# Mutating a minibinder against anthranilate 1,2-dioxygenase

The target, anthranilate 1,2-dioxygenase from Alcaligenaceae (possibly a single domain of it): MHPAHADVVHFLTRYADALDDGRVDDWVDFFDDDGIYQVTTRENEAAHYPVGIVYCEGRGMLLDRIKALKIANIYESHVYCHINGQPTILQDVDGVLTVRSNFVVYRTMYDGRAELFATGKYRDVIRRDGAGLRFQERRAVVDSRRIDTLLVFPI

The starting minibinder, 68 residues long: SSKDKVVVETKDNPDNPDSKKVVIRVYGEDGKLKSNFEIPLPKDVELDVDPDDSLDEVLEAIKKALQQ

Predicted complex (target, then binder):
Amino acid sequence: MHPAHADVVHFLTRYADALDDGRVDDWVDFFDDDGIYQVTTRENEAAHYPVGIVYCEGRGMLLDRIKALKIANIYESHVYCHINGQPTILQDVDGVLTVRSNFVVYRTMYDGRAELFATGKYRDVIRRDGAGLRFQERRAVVDSRRIDTLLVFPI
Amino acid sequence: SSKDKVVVETKDNPDNPDSKKVVIRVYGEDGKLKSNFEIPLPKDVELDVDPDDSLDEVLEAIKKALQQ
């Protein structure tokens, strides 16, 4: 087991908790200043073309994504519940970790119904240093090409 | 930045025929994609945006359209 495994589990847990508790303003601080957040499909990933469902590069764009989320929530609110599988550290190059994990996200609507929202795999690049862990990239590869991208909290 | 290029378009929402998706793409001065995402808008609401609008101006226009 990689020596950072417990730290990675804790970091990913804190990320999911922040989103699930609605602390969306904390989200950007999980990323490096030049960090990338992406949601794409298995089909798009296999084709190697970059137009995914969601793409944000850099702190300014991540902040703007949260601004857009707050505007979209005027229209409809809901709550996420992340259920993450154990992460696997695939590579460590000078403290830059390549990490893979499974995810399931349920969504509870304002009327109280909980429904499956997304399943897939995270493909993460996490920088580890003396200050802790931050994403260089979080890429959520969703299983369904019919995912609702109206959208909402980041996954 | 003020020199980022913002491209806005709409497309059908297959999950809700009463709404449409506003697709937003932001490109830097070098032509690289910096961000893309989608925001809902009721199908019959028109979005009043200028091709030279910044992302902040586009988001404000969407907010106003949703608050009608």
């Amino acid at each position: 087991m990689h020596p950072a495994h417990a730290d990675v589990v804790h970091f990913l847990t804190r990320y999911a908790d922040a989103l699930d508790d609605g602390r969306v303003d904390d989200w950007v601080d999980f990323f490096d200043d030049d960090g990338i957040y992406q949601v794409t499909t298995r089909e798009n990933e296999a084709a190697h073309y970059p137009v995914g469902i969601v793409y944000c590069e850099g702190r300014g764009m991540l902040l703007d994504r949260i601004k857009a989320l707050k505007i979209a929530n005027i229209y409809e609110s809901h709550v996420y519940c992340h259920i993450n599988g154990q992460p696997t550290i695939l590579q460590d190059v000078d403290g830059v970790l390549t990490v893979r994990s499974n995810f399931v996200v349920y969504r509870t609507m304002y009327d109280g119904r909980a429904e499956l929202f997304a399943t897939g795999k995270y493909r993460d690049v996490i920088r580890r240093d003396g200050a802790g862990l931050r994403f260089q990239e979080r890429r959520a590869v969703v299983d369904s090409r019919r995912i609702d991208t109206l959208l909402v909290f980041p996954i | 930045s003020s020199k980022d290029k913002v491209v806005v378009e709409t497309k059908d929402n297959p999950d809700n025929p009463d709404s449409k998706k506003v697709v937003i793409r932001v490109y830097g001065e070098d032509g690289k994609l910096k961000s893309n995402f989608e925001i809902p808008l009721p199908k019959d609401v028109e979005l009043d945006v200028d091709p030279d609008d910044s992302l902040d101006e586009v988001l404000e226009a969407i907010k106003k359209a949703l608050q009608q």

The site on the target combines a helical stretch from Met61 to Tyr75, a strand carrying Ile53 and Tyr55, and a segment from Ile147 to Val152. Along the helical stretch, charged Asp64, Arg65 and Lys67 give way to nonpolar Ala68, Ile71, Ala72 and Ile74. The binder starts out meeting this surface mainly with its third strand and its helix.

Every structure and binding verdict here comes from computation, not experiment. Each mutant is made from, and compared with, the best binder so far, called the incumbent.

## Mutant 1

Binder Leu33 rests on target Tyr55, and binder Leu55 on target Asp64. Do phenylalanine in place of Leu33 and arginine in place of Leu55 reduce the predicted hold on the target?

Yes, the hold is reduced, and the starting design stays. Phe33 meets target Ile53 and Arg55 forms a salt bridge with Asp64, but the binder shifts and loses hydrogen bonds to the target backbone at Tyr55 and Glu57. Those losses may outweigh the new charge pair.

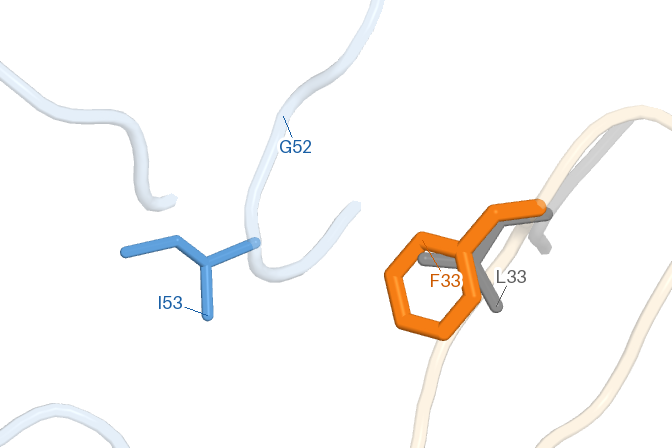
Phenylalanine (new, orange) in place of Leu33 (old, gray) near target Gly52 and Ile53 (blue), with the old binder laid onto the new pose. In every panel, a dashed line is a polar contact in that particular model; the discussion ignores those that don't recur across predictions.

## Mutant 2

Would glutamate in place of Lys63, a helix residue lying against target Ile71 and Ile74, strengthen the modelled grip?

No, binding stays roughly where it was, and the mutation is dropped. Glu63 keeps the Ile71 contact while binder Leu66 picks up Ile74. With nonpolar partners, the sign of the charge probably matters little.

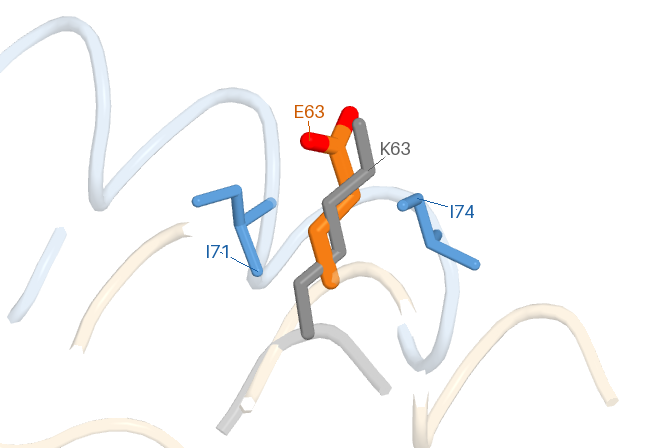
Glutamate in place of Lys63, beside target Ile71 and Ile74.

## Mutant 3

Binder Asp15, in a loop, sits near the like charge of target Asp148, while the helix's Leu59 touches target Lys67 and Ala68. What is the expected outcome of lysine in place of Asp15 and arginine in place of Leu59?

Probably greatly diminished binding, so neither is kept. No reliable pose emerges. Arginine beside positive Lys67 is a plausible problem, but the two mutations cannot be separated.

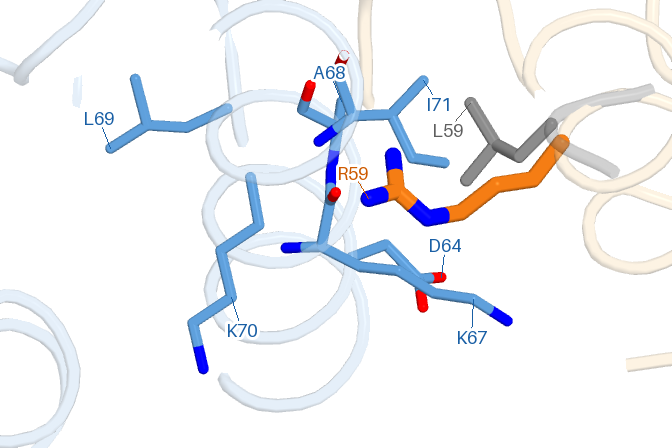
Arginine in place of Leu59, laid onto the earlier pose near target Asp64, Lys67, Ala68 and Ile71.

## Mutant 4

On the binder's third strand, Ser35 touches target Met61 and hydrogen-bonds to the backbone of target Tyr55. Does threonine in place of Ser35 loosen the predicted hold?

No, the hold becomes firmer, and this mutant is the new incumbent. Thr35 stays on Met61 and hydrogen-bonds to target Arg65. Binder Asn16 and Ser19 reach target Glu76 and Tyr75 respectively, although backbone pairing with target Tyr55 and Glu57 is lost. Threonine keeps a hydroxyl and adds a branch that suits strands, which may settle the binder more favorably.

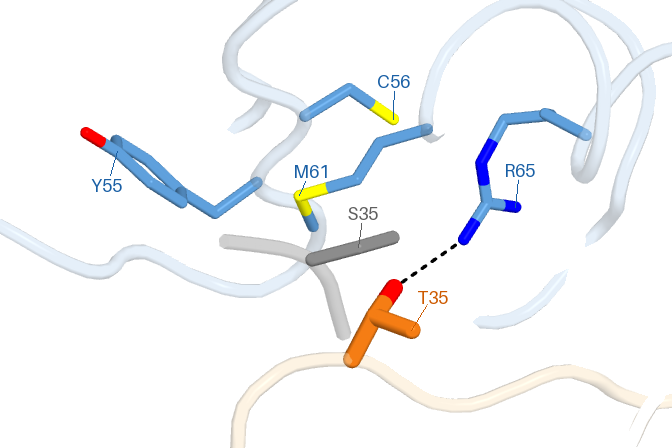
Threonine in place of Ser35, among target Tyr55, Met61 and Arg65.

## Mutant 5

On the same strand, Lys34 grazes target Tyr55 and Met61, and Leu41 grazes target Tyr75. Would tyrosine in place of Lys34 and phenylalanine in place of Leu41 strengthen the computed grip?

No, they weaken it, and the incumbent stands. Neither ring makes more than glancing contact, and binder Ile39 leaves target Ala68. The extra bulk seems to find no surface to bury.

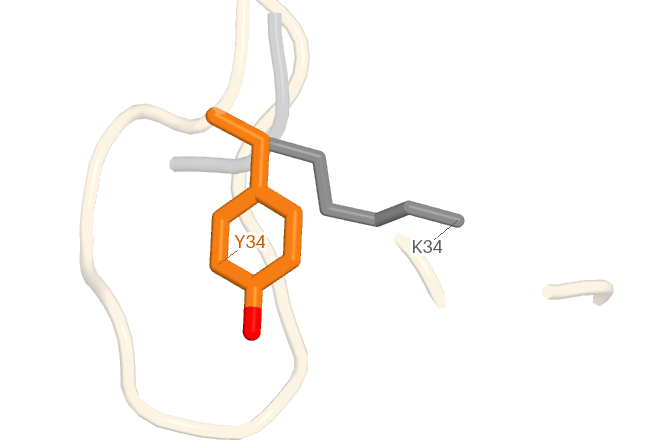
Tyrosine in place of Lys34, with no target residue close enough to draw.

## Mutant 6

Binder Pro42 sits against target Tyr75, which binder Leu41 only brushes. What is the expected outcome of isoleucine in place of Leu41 and alanine in place of Pro42?

Probably diminished binding, so the pair is discarded. Both new residues only skim Tyr75, and binder Asn16 loses its hydrogen bond to target Glu76. Proline stacks well on aromatic rings, so its removal may be the cost, though this pair cannot establish that.

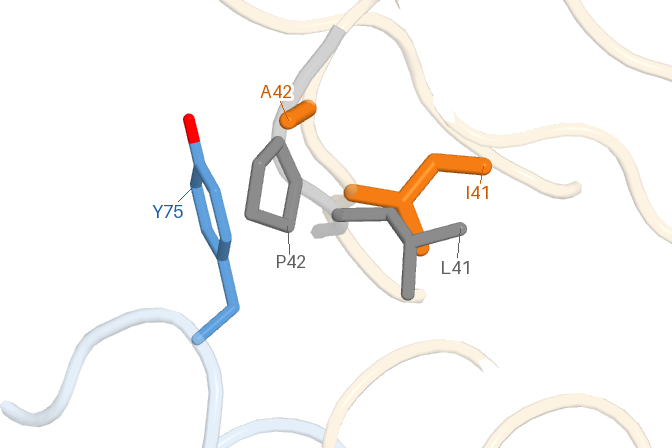
Isoleucine in place of Leu41 and alanine in place of Pro42, beside target Tyr75.

## Mutant 7

Midway along the third strand, Phe37 covers target Asp64, Arg65 and Ala68, while Glu38 touches target Leu150 near negative Asp148. Do tryptophan in place of Phe37 and lysine in place of Glu38 reduce the predicted hold?

Yes, severely, and the incumbent remains. The binder can no longer be placed with confidence. Tryptophan may be too large against the target helix, although the charge reversal could contribute.

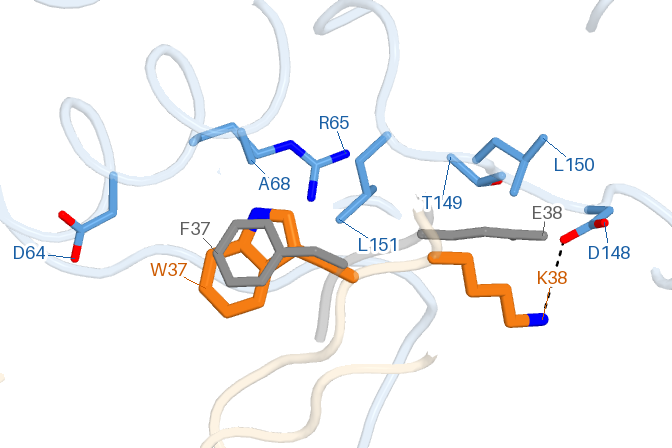
Tryptophan in place of Phe37 and lysine in place of Glu38, with target Asp64, Arg65, Ala68, Asp148 and Leu150.

## Mutant 8

Binder Glu38 lies by target Leu150 and Asp148, and binder Leu55 on target Asp64. Would lysine in place of Glu38 and phenylalanine in place of Leu55 strengthen the modelled grip?

No, binding is about the same, and neither is adopted. Lys38 pairs its backbone with that of Leu150 and touches both Leu150 and target Leu151, while Phe55 stays on Asp64. Lysine's acceptance here makes tryptophan the likelier culprit in mutant 7.

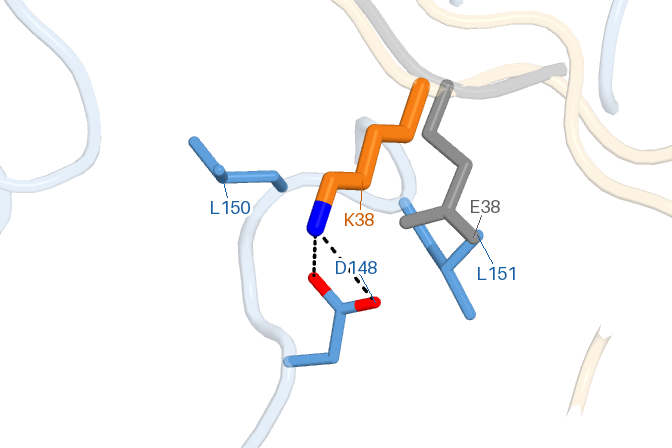
Lysine in place of Glu38, near target Asp148, Leu150 and Leu151.

## Mutant 9

Ser19, on the binder's second strand, touches target Tyr75. What is the expected outcome of leucine in place of Ser19?

Probably much weaker binding, so serine stays. Leu19 still meets Tyr75, but binder Asn16 loses target Glu76 and binder Ile39 loses target Ala68. The larger side chain may nudge the binder out of position, though these changes hardly explain so large a drop.

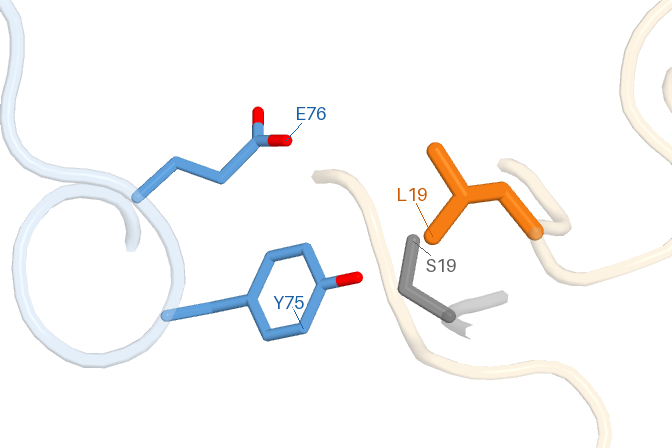
Leucine in place of Ser19, beside target Tyr75 and Glu76.

## Mutant 10

From the third strand, Ile39 contacts target Ala68, Ile71 and Ala72. From the helix, Leu59 contacts target Lys67, Ala68 and Ile71. Does phenylalanine in place of both Ile39 and Leu59 reduce the computed hold?

No, the hold becomes firmer, and both join Thr35 in the incumbent. Phe39 lies on Ile71 and Ala72, while Phe59 keeps leucine's partners and extends to target Asp64. The small alanines probably leave room for flat rings, but neither mutation can be credited alone.

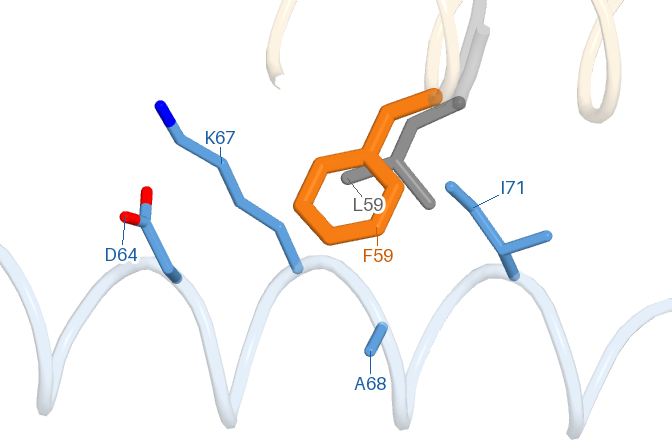
Phenylalanine in place of Leu59, against target Asp64, Lys67, Ala68 and Ile71.

## Mutant 11

Binder Asn36 hydrogen-bonds through its backbone to target Arg65. Would phenylalanine in place of Asn36 strengthen the predicted grip?

No, binding stays roughly level, and asparagine is retained. The backbone bond survives, as it needs no particular side chain. The ring adds contact with target Ile53, apparently for little net gain.

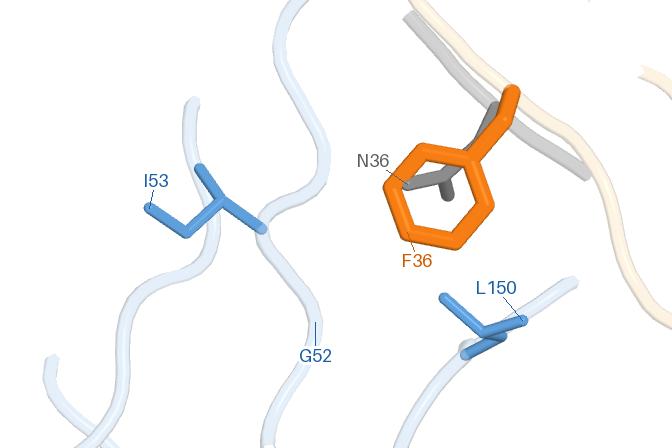
Phenylalanine in place of Asn36, near target Gly52, Ile53 and Leu150.

## Mutant 12

Binder Glu38 now only skims target Asp148, Thr149 and Val152, as binder Leu41 does target Tyr75. What is the expected outcome of tyrosine in place of Glu38 and glutamine in place of Leu41?

Probably diminished binding, and both are dropped. Tyr38 settles on target Asp148 and Leu151, but Gln41 finds no lasting partner. Binder Ser19, Ile62 and Leu66 lose contacts with target Tyr75, Ile71 and Ile74 respectively, which may outweigh gains at binder Phe39 and Lys63.

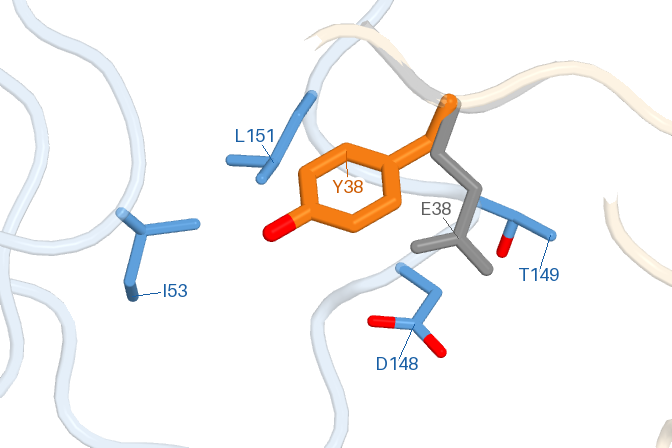
Tyrosine in place of Glu38, among target Ile53, Asp148, Thr149 and Leu151.

## Mutant 13

Does serine in place of Glu38, with its faint contacts to target Asp148, Thr149 and Val152, reduce the modelled hold?

No, the hold is essentially unaffected, and the incumbent stays. Ser38 hydrogen-bonds to the backbone of Thr149. Together with mutant 8, this suggests that the charge at this position is not decisive.

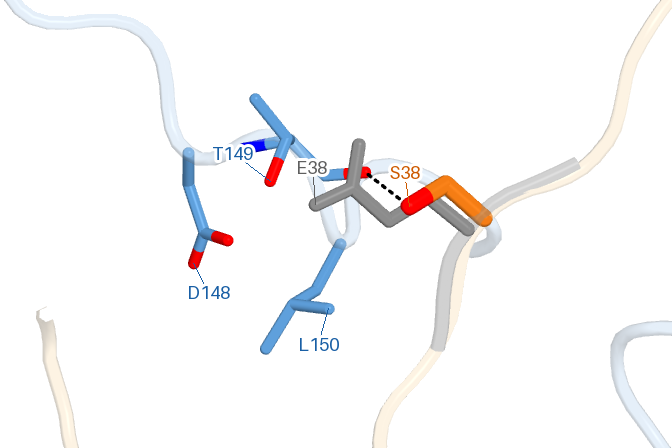
Serine in place of Glu38, beside target Asp148, Thr149 and Leu150.

## Mutant 14

On the binder's helix, Asp56 forms a salt bridge with target Lys67 but also lies near negative target Asp64. Would leucine in place of Asp56 strengthen the predicted grip?

No, it weakens the grip sharply and is rejected. No trustworthy pose remains to inspect. The salt bridge is probably worth more than relief from the neighboring like charge.

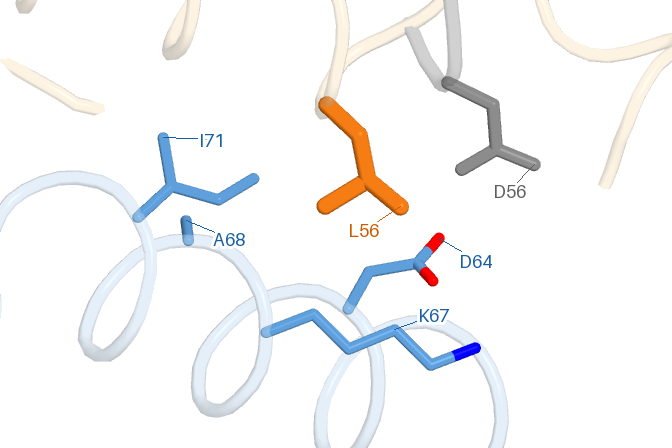
Leucine in place of Asp56, with target Asp64, Lys67, Ala68 and Ile71.

## Mutant 15

Binder Phe59 spans target Asp64, Lys67, Ala68 and Ile71. What is the expected outcome of tryptophan in place of Phe59?

Probably greatly diminished binding, so phenylalanine stays. Trp59 loses Asp64 and keeps the rest, a small change for such a fall. A space that accepts leucine and phenylalanine may fit the wider indole poorly.

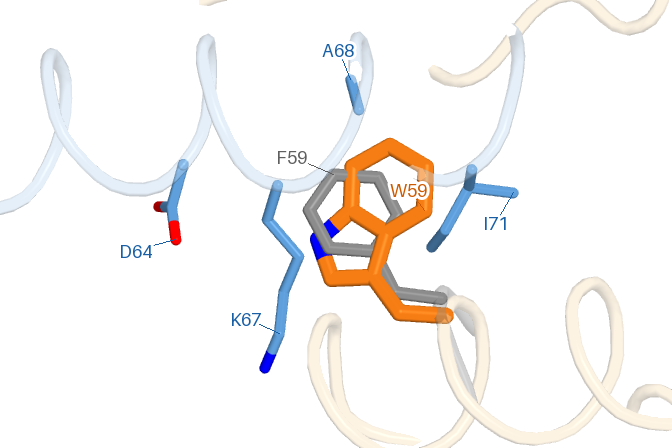
Tryptophan in place of Phe59, against target Asp64, Lys67, Ala68 and Ile71.

## Mutant 16

Does threonine in place of Phe37, whose ring lies across target Asp64, Arg65 and Ala68, reduce the computed hold?

Yes, drastically, and the incumbent stands. The binder's placement becomes uncertain. Threonine suits a strand but is probably too short to cover Ala68 and the hydrocarbon parts of its charged neighbors. With mutant 7, this suggests a narrow size preference.

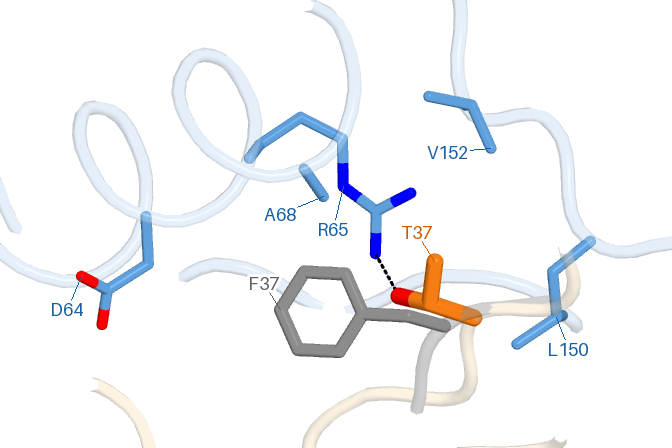
Threonine in place of Phe37, with target Asp64, Arg65, Ala68, Leu150 and Val152.

## Mutant 17

Binder Asp56 pairs with target Lys67, and binder Phe59 lies along the target helix from Asp64 to Ile71. Would lysine in place of Asp56 and methionine in place of Phe59 strengthen the modelled grip?

No, the grip is far weaker, and neither is kept. There is no dependable pose. Lysine could in principle pair with Asp64 but may be repelled by Lys67, and methionine gives up the flat ring. Either could be responsible.

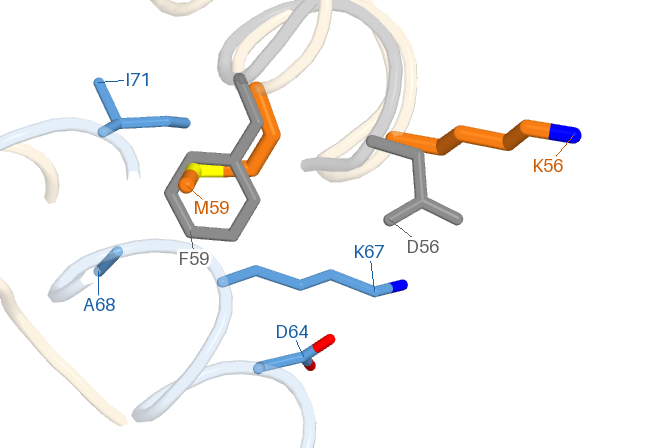
Lysine in place of Asp56 and methionine in place of Phe59, laid onto the earlier pose near target Asp64, Lys67, Ala68 and Ile71.

## Mutant 18

Binder Leu41 makes only glancing contact with target Tyr75. What is the expected outcome of isoleucine in place of Leu41?

Probably improved binding, making this the incumbent. Ile41 still only brushes Tyr75, but binder Phe39 gains target Val152 and binder Lys63 gains target Ile71. The benefit looks indirect, perhaps because branching next to the backbone steadies the strand. This points to the loss of Pro42 as the cost in mutant 6, although the background differed.

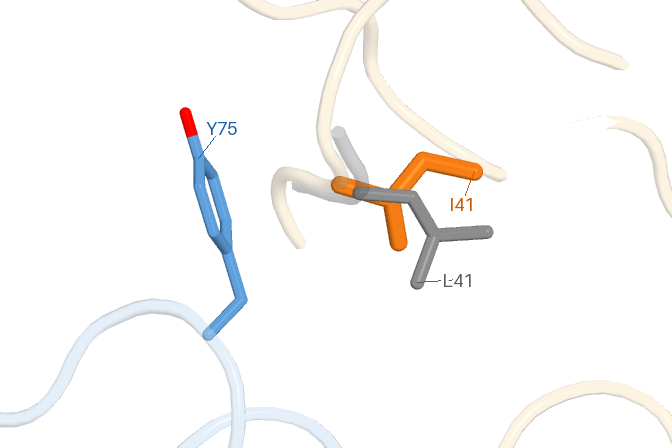
Isoleucine in place of Leu41, beside target Tyr75.

## Mutant 19

Binder Phe39 rests on target Ile71, Ala72 and Val152. Does glutamine in place of Phe39 reduce the predicted hold?

Yes, by a wide margin, and phenylalanine stays. Gln39 touches target Ala68 and hydrogen-bonds to the backbone there and at Ala72, but abandons Ile71 and Val152. Binder Phe59 also leaves target Asp64. Polar bonds seem a poor exchange for covering this nonpolar patch.

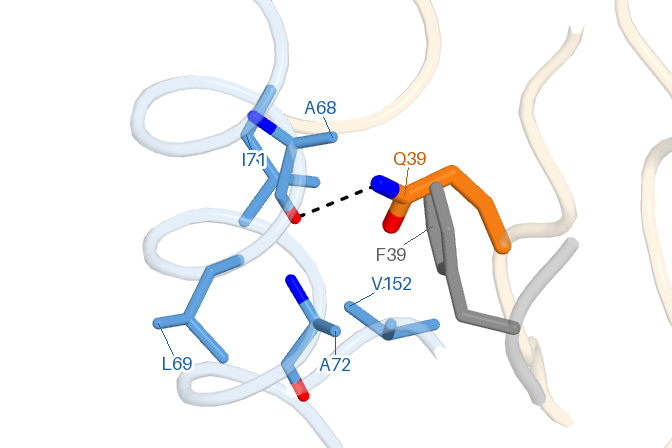
Glutamine in place of Phe39, among target Ala68, Ile71, Ala72 and Val152.

## What the target wants

The best design overall is mutant 18: SSKDKVVVETKDNPDNPDSKKVVIRVYGEDGKLKTNFEFPIPKDVELDVDPDDSLDEVFEAIKKALQQ

It carries Thr35, Phe39, Ile41 and Phe59. Its interface is modelled with confidence, and its predicted binding is far better than the starting design's.

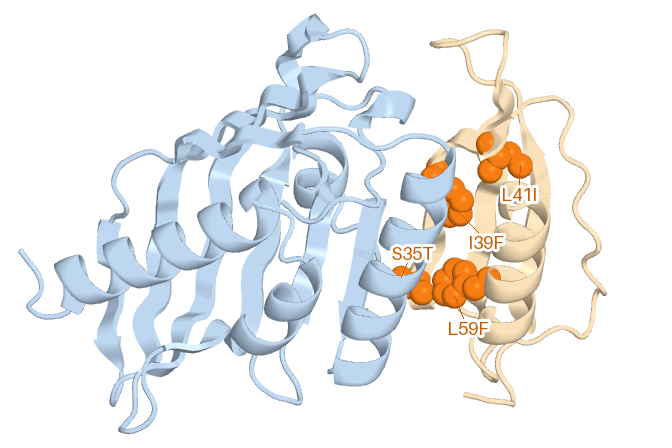
The final complex, with the target pale blue, the binder pale orange and side chains that differ from the start as orange spheres.

The predictions favor covering the target helix from Asp64 to Ala72 with phenylalanines at binder positions 37, 39 and 59. Around that core they favor threonine at 35, bonding to target Arg65, and aspartate at 56, pairing with target Lys67. Near target Tyr75, they prefer a small serine at binder position 19, isoleucine at 41 and probably proline at 42. Binder positions 36, 38 and 63 accept some substitutions without gain.

They argue against polar replacements at 37 or 39, tryptophan at 59 and probably 37, leucine at 19, and removing the negative charge at 56. A new salt bridge or hydrogen bond is not by itself a sign of better predicted binding, especially when existing contacts are lost along the way.